Nanobody mutations at the surface of an antibiotic biosynthesis monooxygenase

The target was an antibiotic biosynthesis monooxygenase from Actinomycetes.

Target sequence: MTVIYRVDKFVVPEQARDQFWTNVRWTHSVLRSQPGFLDDVLLEKQSGPGRFNIVTIVRWSSTDDLTAAGTAVEKAHHAAAFQPAEFFRSAGIEADLGNYIAAQP

Starting nanobody, numbered sequentially along the chain: QVQLQESGGGLVQAGGSLRLSCAASGTIFIIDDAGWYRQAPGKEREFVATILEDDPTMYADSVKGRFTISRDNAKNTVYLQMNSLKPEDTAVYYCAVYIKRRDKRYYWGQGTQVTVSS

Predicted complex (target, then binder):
């Protein structure tokens, strides 16, 4: 089993912060219901010069489970008429998304 | 073992109301997040409503204004008040809850049938 780390990094303006977290917590509630979900971590920048102020991490037991969970989130968003790309654009939110595996240096 | 007991389903005429309940037992910890999902015959399970830890709520557009999710932490119970029911609301309704202090997984109910006749 190779654990997949889905790591999303955001630049979230202060005025969008509450709405952003509400949508993320909702999205993570869907992710937590999916097969292959291992855990999640929601982070705010405490200090440091990096530009991203919010990071979310979800661990998955497989790439297939990650992909199926993404579909489940898309369906939930569609059912609620929530368009995450439009929300990010209108709120000035930047996102950097990636899937990672543990490095073996 | 956490167990969820769903109740309140049944047969109702269009325009009527039902209140679904989902009670968690087998734990001393309160429910943190909860949701309702539904599945009609031949369709995929779909999102209906979610209530988050500090009581923000989310609804599918098809139920917004008609359904209300709520909870009673003293009873460790989640509710779905369903008003102005339509035949399109006919489905098996599933409760799902997250109890972060217990473990890091969702618990699912067995489902309760809601049938809305015209």

All structures and binding outcomes described here were computed, and none was measured.

The first mutant was E53D+R102S. In the starting design, which served as the first reference, E53 in CDR2 grazed target R25, and R102 in CDR3 had no lasting contact. The mutant ranked about level and was not kept. Binder D53 and D54 both formed salt bridges with R25, and framework W108 hydrogen-bonded to the backbone of target S33. The cost of desolvating these groups may have offset their attraction.

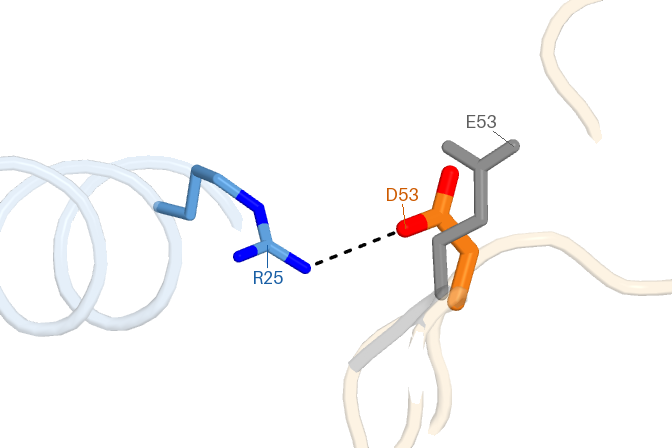
E53D beside target R25, with the old side chain in gray, the new one in orange and the target in blue. Dashes in these pictures mark polar contacts in a single prediction; only those that persist from model to model count as bonds in the text.

L52R replaced a CDR2 leucine that lay against target R25 and W26. The mutant was predicted to bind far worse, and no reliable complex emerged. Arginine probably spoiled a nonpolar contact while bringing a positive charge close to R25.

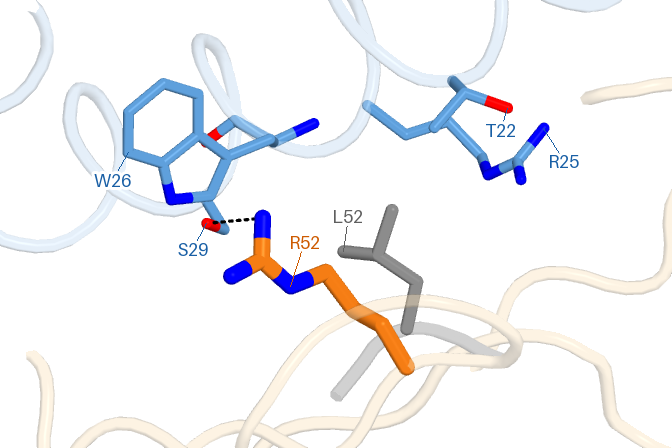
L52R with target T22, R25, W26 and S29.

I28T changed a CDR1 isoleucine that made no persistent contact with the target. This mutant ranked higher and became the reference. Threonine did not engage the target either, so the contacts left the gain unexplained.

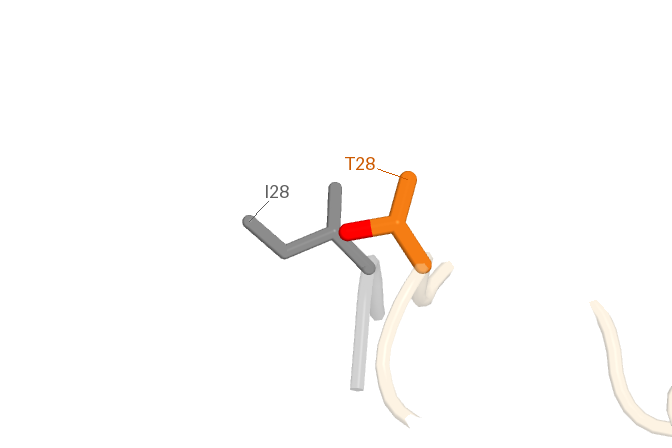
I28T, with no target residue near enough to be drawn.

In M58K+K104R, the CDR2 methionine being replaced had rested on target T22 and W26, whereas K104 in CDR3 had no regular partner in this reference. The pair was inferior by the score. K58 hydrogen-bonded to target N23 and stayed against W26 but left T22, while R104 only brushed target D40. The new bond may not have repaid the loss of methionine's nonpolar packing.

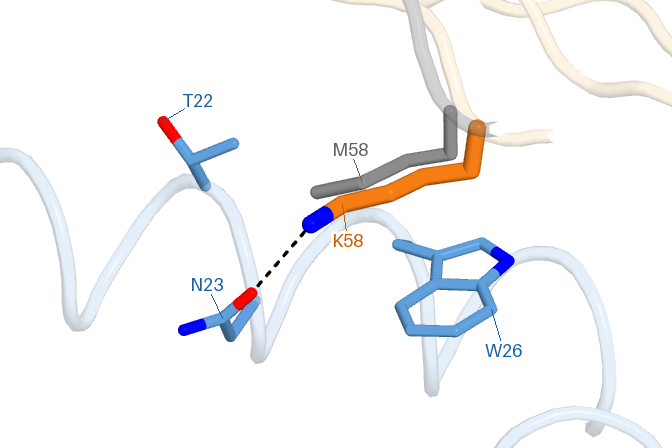
M58K among target T22, N23 and W26.

M58K was next made alone, again removing the methionine from target T22 and W26. It was predicted to diminish binding sharply. Lysine once more reached N23 and lay along W26, and binder P56 settled against T22. Placing a charge here appeared costly in this background, and K104R had apparently softened the loss in the preceding mutant.

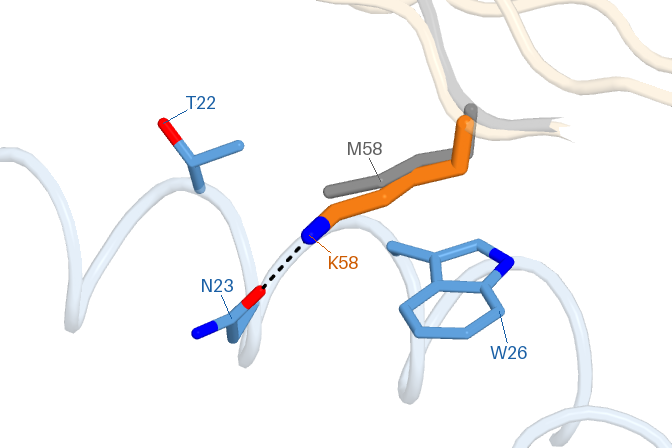
The single mutation M58K, with target T22, N23 and W26.

M58K+Y106S combined the same replacement beside target T22 and W26 with the removal of a CDR3 tyrosine that leaned on target R32 and S33. This mutant ranked far higher and became the reference. K58 touched N23 and W26 as before. S106 kept both of the tyrosine's partners and added a main-chain hydrogen bond with R32. Binder K104 now met target D39, binder R105 met target F37, and binder W108 bonded to the backbone of S33. Since M58K alone had ranked far lower, Y106S accounted for the reversal, at least alongside K58. The smaller side chain probably let CDR3 lie closer to the target.

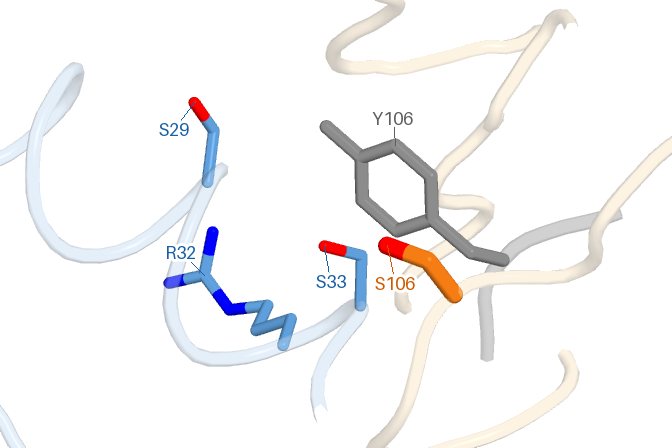
Y106S beside target S29, R32 and S33.

E53D+K104R altered a glutamate joined to target R25 by a backbone hydrogen bond and a lysine resting on target D39. Although both charges were conserved, the mutant was far inferior by the score. D53 scarcely reached R25, binder D54 formed a salt bridge with it, and R104 paired backbone to backbone with target L42. That new partner suggested a shift to a less favorable binding position.

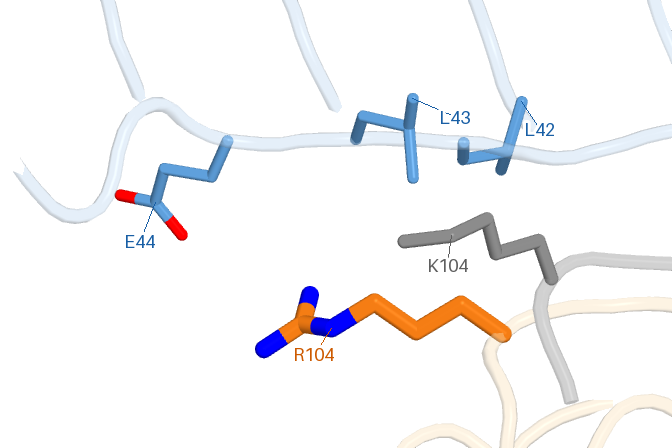
K104R near target L42, L43 and E44, with the old binder laid onto the new pose.

L52V+S106A trimmed two side chains, the leucine against target R25 and W26 and the serine against target R32 and S33. The pair was predicted to destabilize the complex greatly. V52 no longer reached W26, and A106 kept its main-chain bond with R32 but packed only against S33. The hydrogen bonds from binder E53 to R25 and from binder K58 to target N23 also disappeared. Either mutation could have loosened the fit.

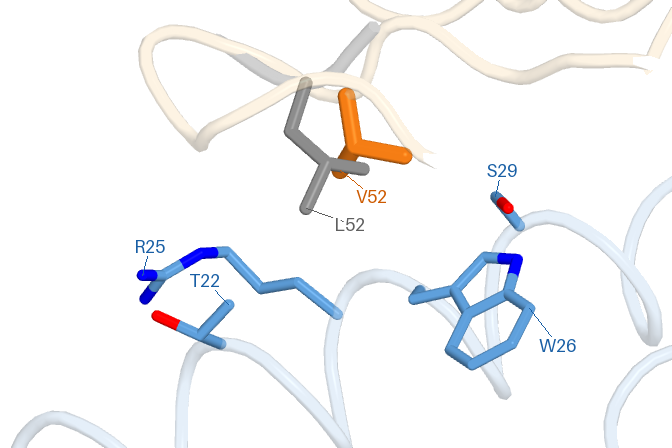
L52V with target T22, R25, W26 and S29.

The next mutant was I30S+K58M+K104R+S106Y. I30 in CDR1 had no stable contact, K58 touched target N23 and W26, K104 touched target D39, and S106 held target R32 and S33. The mutant ranked far below the reference. M58 retained only W26, S30 and R104 had no partners, and Y106 lay on target S29 and R32 without the main-chain bond. Binder D54 gained a salt bridge to target R25, but binder E53, R105 and W108 all lost interactions. The returning tyrosine may have displaced CDR3.

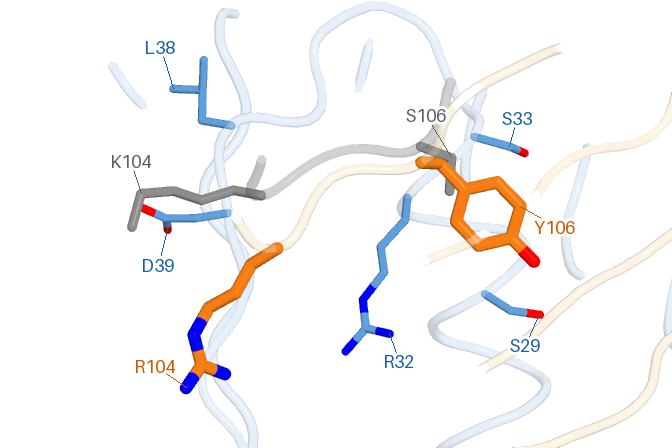
S106Y and K104R with target S29, R32, S33, L38 and D39.

K58M+K100P+K104R+S106Y changed the same three residues facing target N23, W26, D39, R32 and S33, together with K100, a CDR3 residue without a steady partner. Predicted binding was again much worse. M58 covered target T22 and W26, R104 formed a salt bridge with target D40, and P100 made no contact. Y106 touched R32 and S33, but the main-chain bond was gone, as was the contact of binder R105 with target F37. New contacts elsewhere apparently could not replace that CDR3 arrangement.

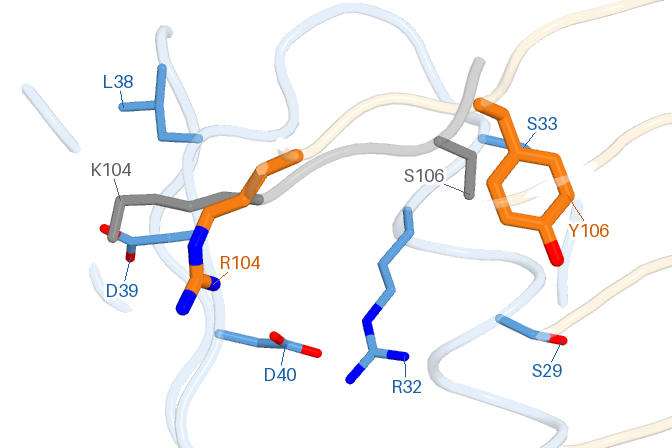
S106Y and K104R with target S29, R32, S33, L38, D39 and D40.

D33Y+R105K replaced the CDR1 aspartate that formed a salt bridge with target R32 and the CDR3 arginine that lay on target F37. The mutant ranked far lower. Y33 rested on target S29, K105 only skimmed R32, and binder S106 ceased to pack against R32. Losing the countercharge to R32 was a plausible cause, though the loss at F37 could also have mattered.

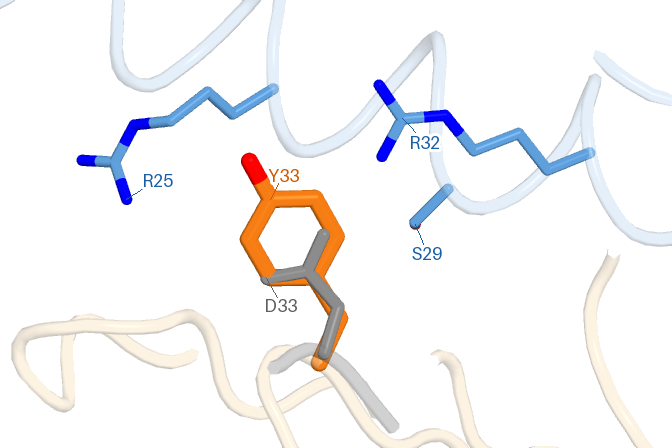
D33Y beside target R25, S29 and R32.

D33W+T50W+P56Y+Y98L involved all three CDRs. Binder D33 and Y98 had engaged target R32, T50 had sat against target W26, and P56 had lightly touched target T22 and R25. The combination was predicted to bind far worse and gave no dependable model of the complex. Three new aromatic side chains may have crowded the target helix, while R32 lost two of its original partners.

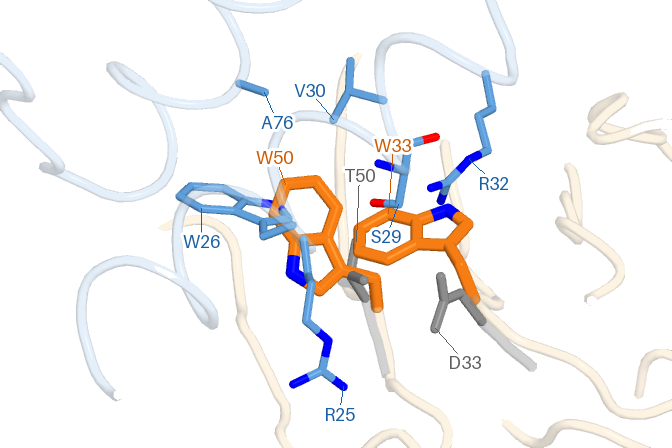
T50W and D33W laid onto the earlier design's pose, with target R25, W26, S29, V30, R32 and A76.

L52V+Y98S+K104R+S106Y changed the leucine on target R25 and W26 and three CDR3 residues that together contacted target R32, S33 and D39. It was greatly inferior by the score. Its placement was too uncertain for contacts to be assigned, but shortening both L52 and Y98 probably removed useful packing.

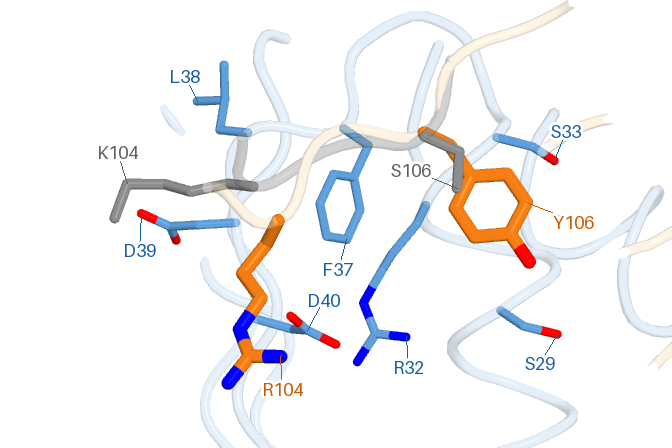
K104R and S106Y laid onto the earlier design's pose, with target S29, R32, S33, F37, L38, D39 and D40.

In E53D+P56A+R102V+K104R, the original glutamate had a backbone hydrogen bond with target R25, the proline grazed target T22 and R25, R102 had no regular contact, and K104 rested on target D39. The mutations were predicted to boost binding, and this mutant became the reference. Binder D53 and D54 both formed salt bridges with R25, and R104 stayed on D39. A56 merely brushed T22, and V102 had no partner. Because E53D+K104R alone had ranked far lower, P56A, R102V or both made the difference. Removing the proline perhaps freed CDR2 to present both carboxylates to R25.

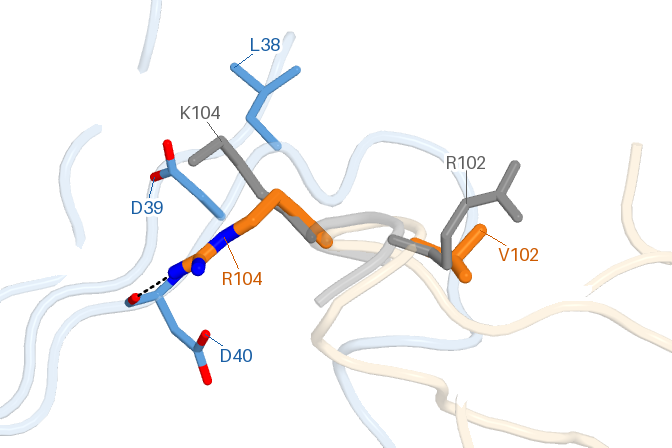
K104R and R102V near target L38, D39 and D40.

T50Y+D54E+A56T+Y98W enlarged four residues, which had respectively packed against target W26, paired with target R25, grazed target T22 and lain along target R32. The mutant ranked far lower, and no bound arrangement could be trusted. The larger rings at positions 50 and 98 may not have fitted against the helix.

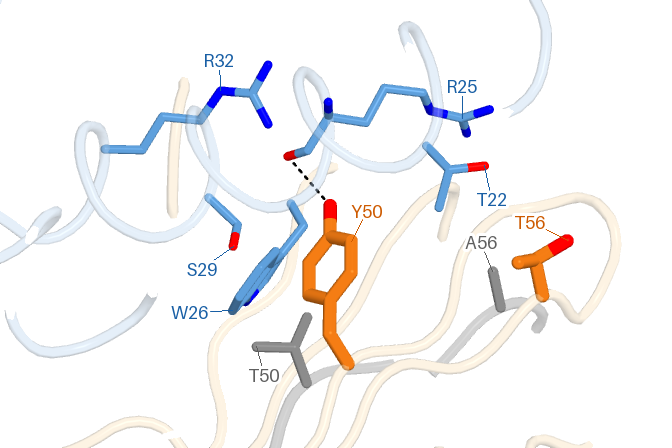
T50Y and A56T with target T22, R25, W26, S29 and R32.

A56N+Y59F+A96L+R104I altered three residues in glancing contact with target T22, A80 and S33, respectively, and the arginine on target D39. It was predicted to destabilize the complex severely. Without a credible structure the cause remained open, although isoleucine would offer no positive charge to D39 and leucine might crowd position 96.

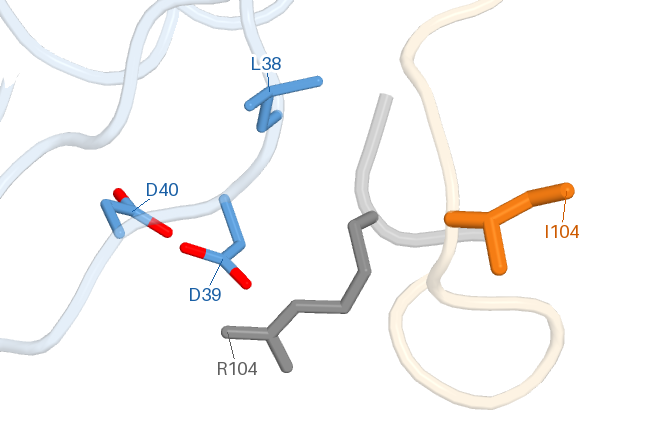
R104I laid onto the earlier design's pose, with target L38, D39 and D40.

Y98Q replaced only the CDR3 tyrosine lying against target R32. The mutant ranked lower. Q98 touched target S29 and R32 and hydrogen-bonded to the S29 backbone, but binder R104 left target D39, and both it and binder K100 came close to the like charge of R32. The aromatic ring probably supported R32 and the surrounding CDR3 loop better than a flexible amide did.

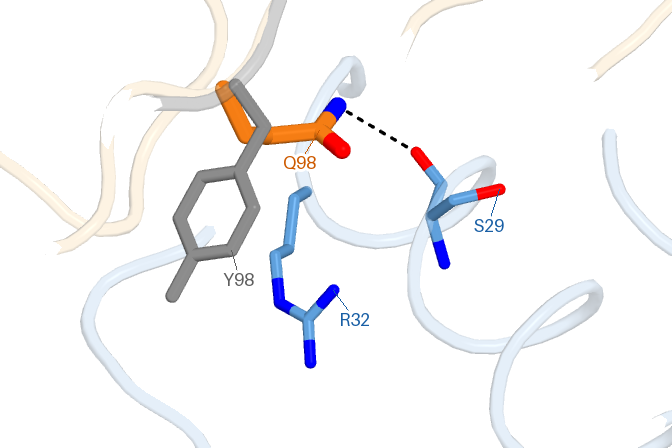
Y98Q beside target S29 and R32.

D33T+K58M+Y98D+R105I changed two partners of target R32, D33 and Y98, along with the lysine on target N23 and W26 and the arginine on target F37. The mutant was predicted to bind much worse. D98 took over the salt bridge to R32, T33 lay on target S29, M58 covered target T22 and W26, and I105 hardly reached R32 or F37. Binder R104 approached R32, and binder W108 lost its hydrogen bond. Relocating the negative charge seemingly did not preserve the surrounding fit, though no single mutation could be blamed.

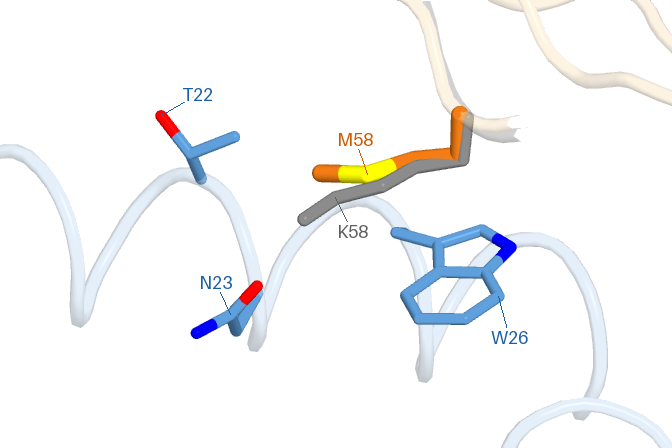
K58M among target T22, N23 and W26.

The best design overall was I28T+E53D+P56A+M58K+R102V+K104R+Y106S. It ranked far higher than the starting nanobody, and its interface was predicted with confidence.

Final sequence: QVQLQESGGGLVQAGGSLRLSCAASGTTFIIDDAGWYRQAPGKEREFVATILDDDATKYADSVKGRFTISRDNAKNTVYLQMNSLKPEDTAVYYCAVYIKRVDRRSYWGQGTQVTVSS

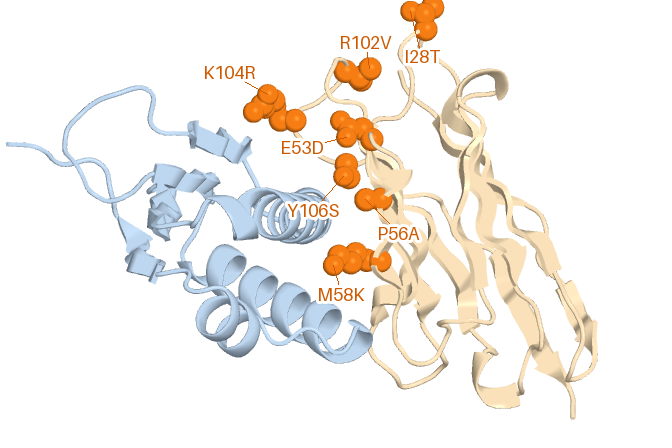
The final complex, with the target in pale blue, the binder in pale orange and the side chains that differ from the start as orange spheres.

The predictions favored a binder that surrounded R25, W26 and R32 on the target helix. W26 was covered by binder F47, T50, L52 and K58, with the lysine also bonding to target N23, although lysine was favored only in company with S106. R25 was met by aspartates at binder positions 53 and 54, a pairing that had brought no gain when it first appeared. R32 was best served by an acid at binder position 33, a tyrosine at 98 and a small serine at 106 that allowed the backbones to pair. Around this center, binder R104, R105 and W108 rested on target D39, F37 and S33, while framework E44 paired with target K75 and binder A60 and D61 held target A79.

The predictions disfavored arginine in place of the leucine at binder position 52 and glutamine in place of the ring at 98. On the weaker evidence of combined mutations, they also argued against bulky aromatics at 33 and 50, a shorter side chain at 52, the loss of R105 and a return to tyrosine at 106. An added hydrogen bond or salt bridge generally did not compensate for disturbed packing around target W26 and R32.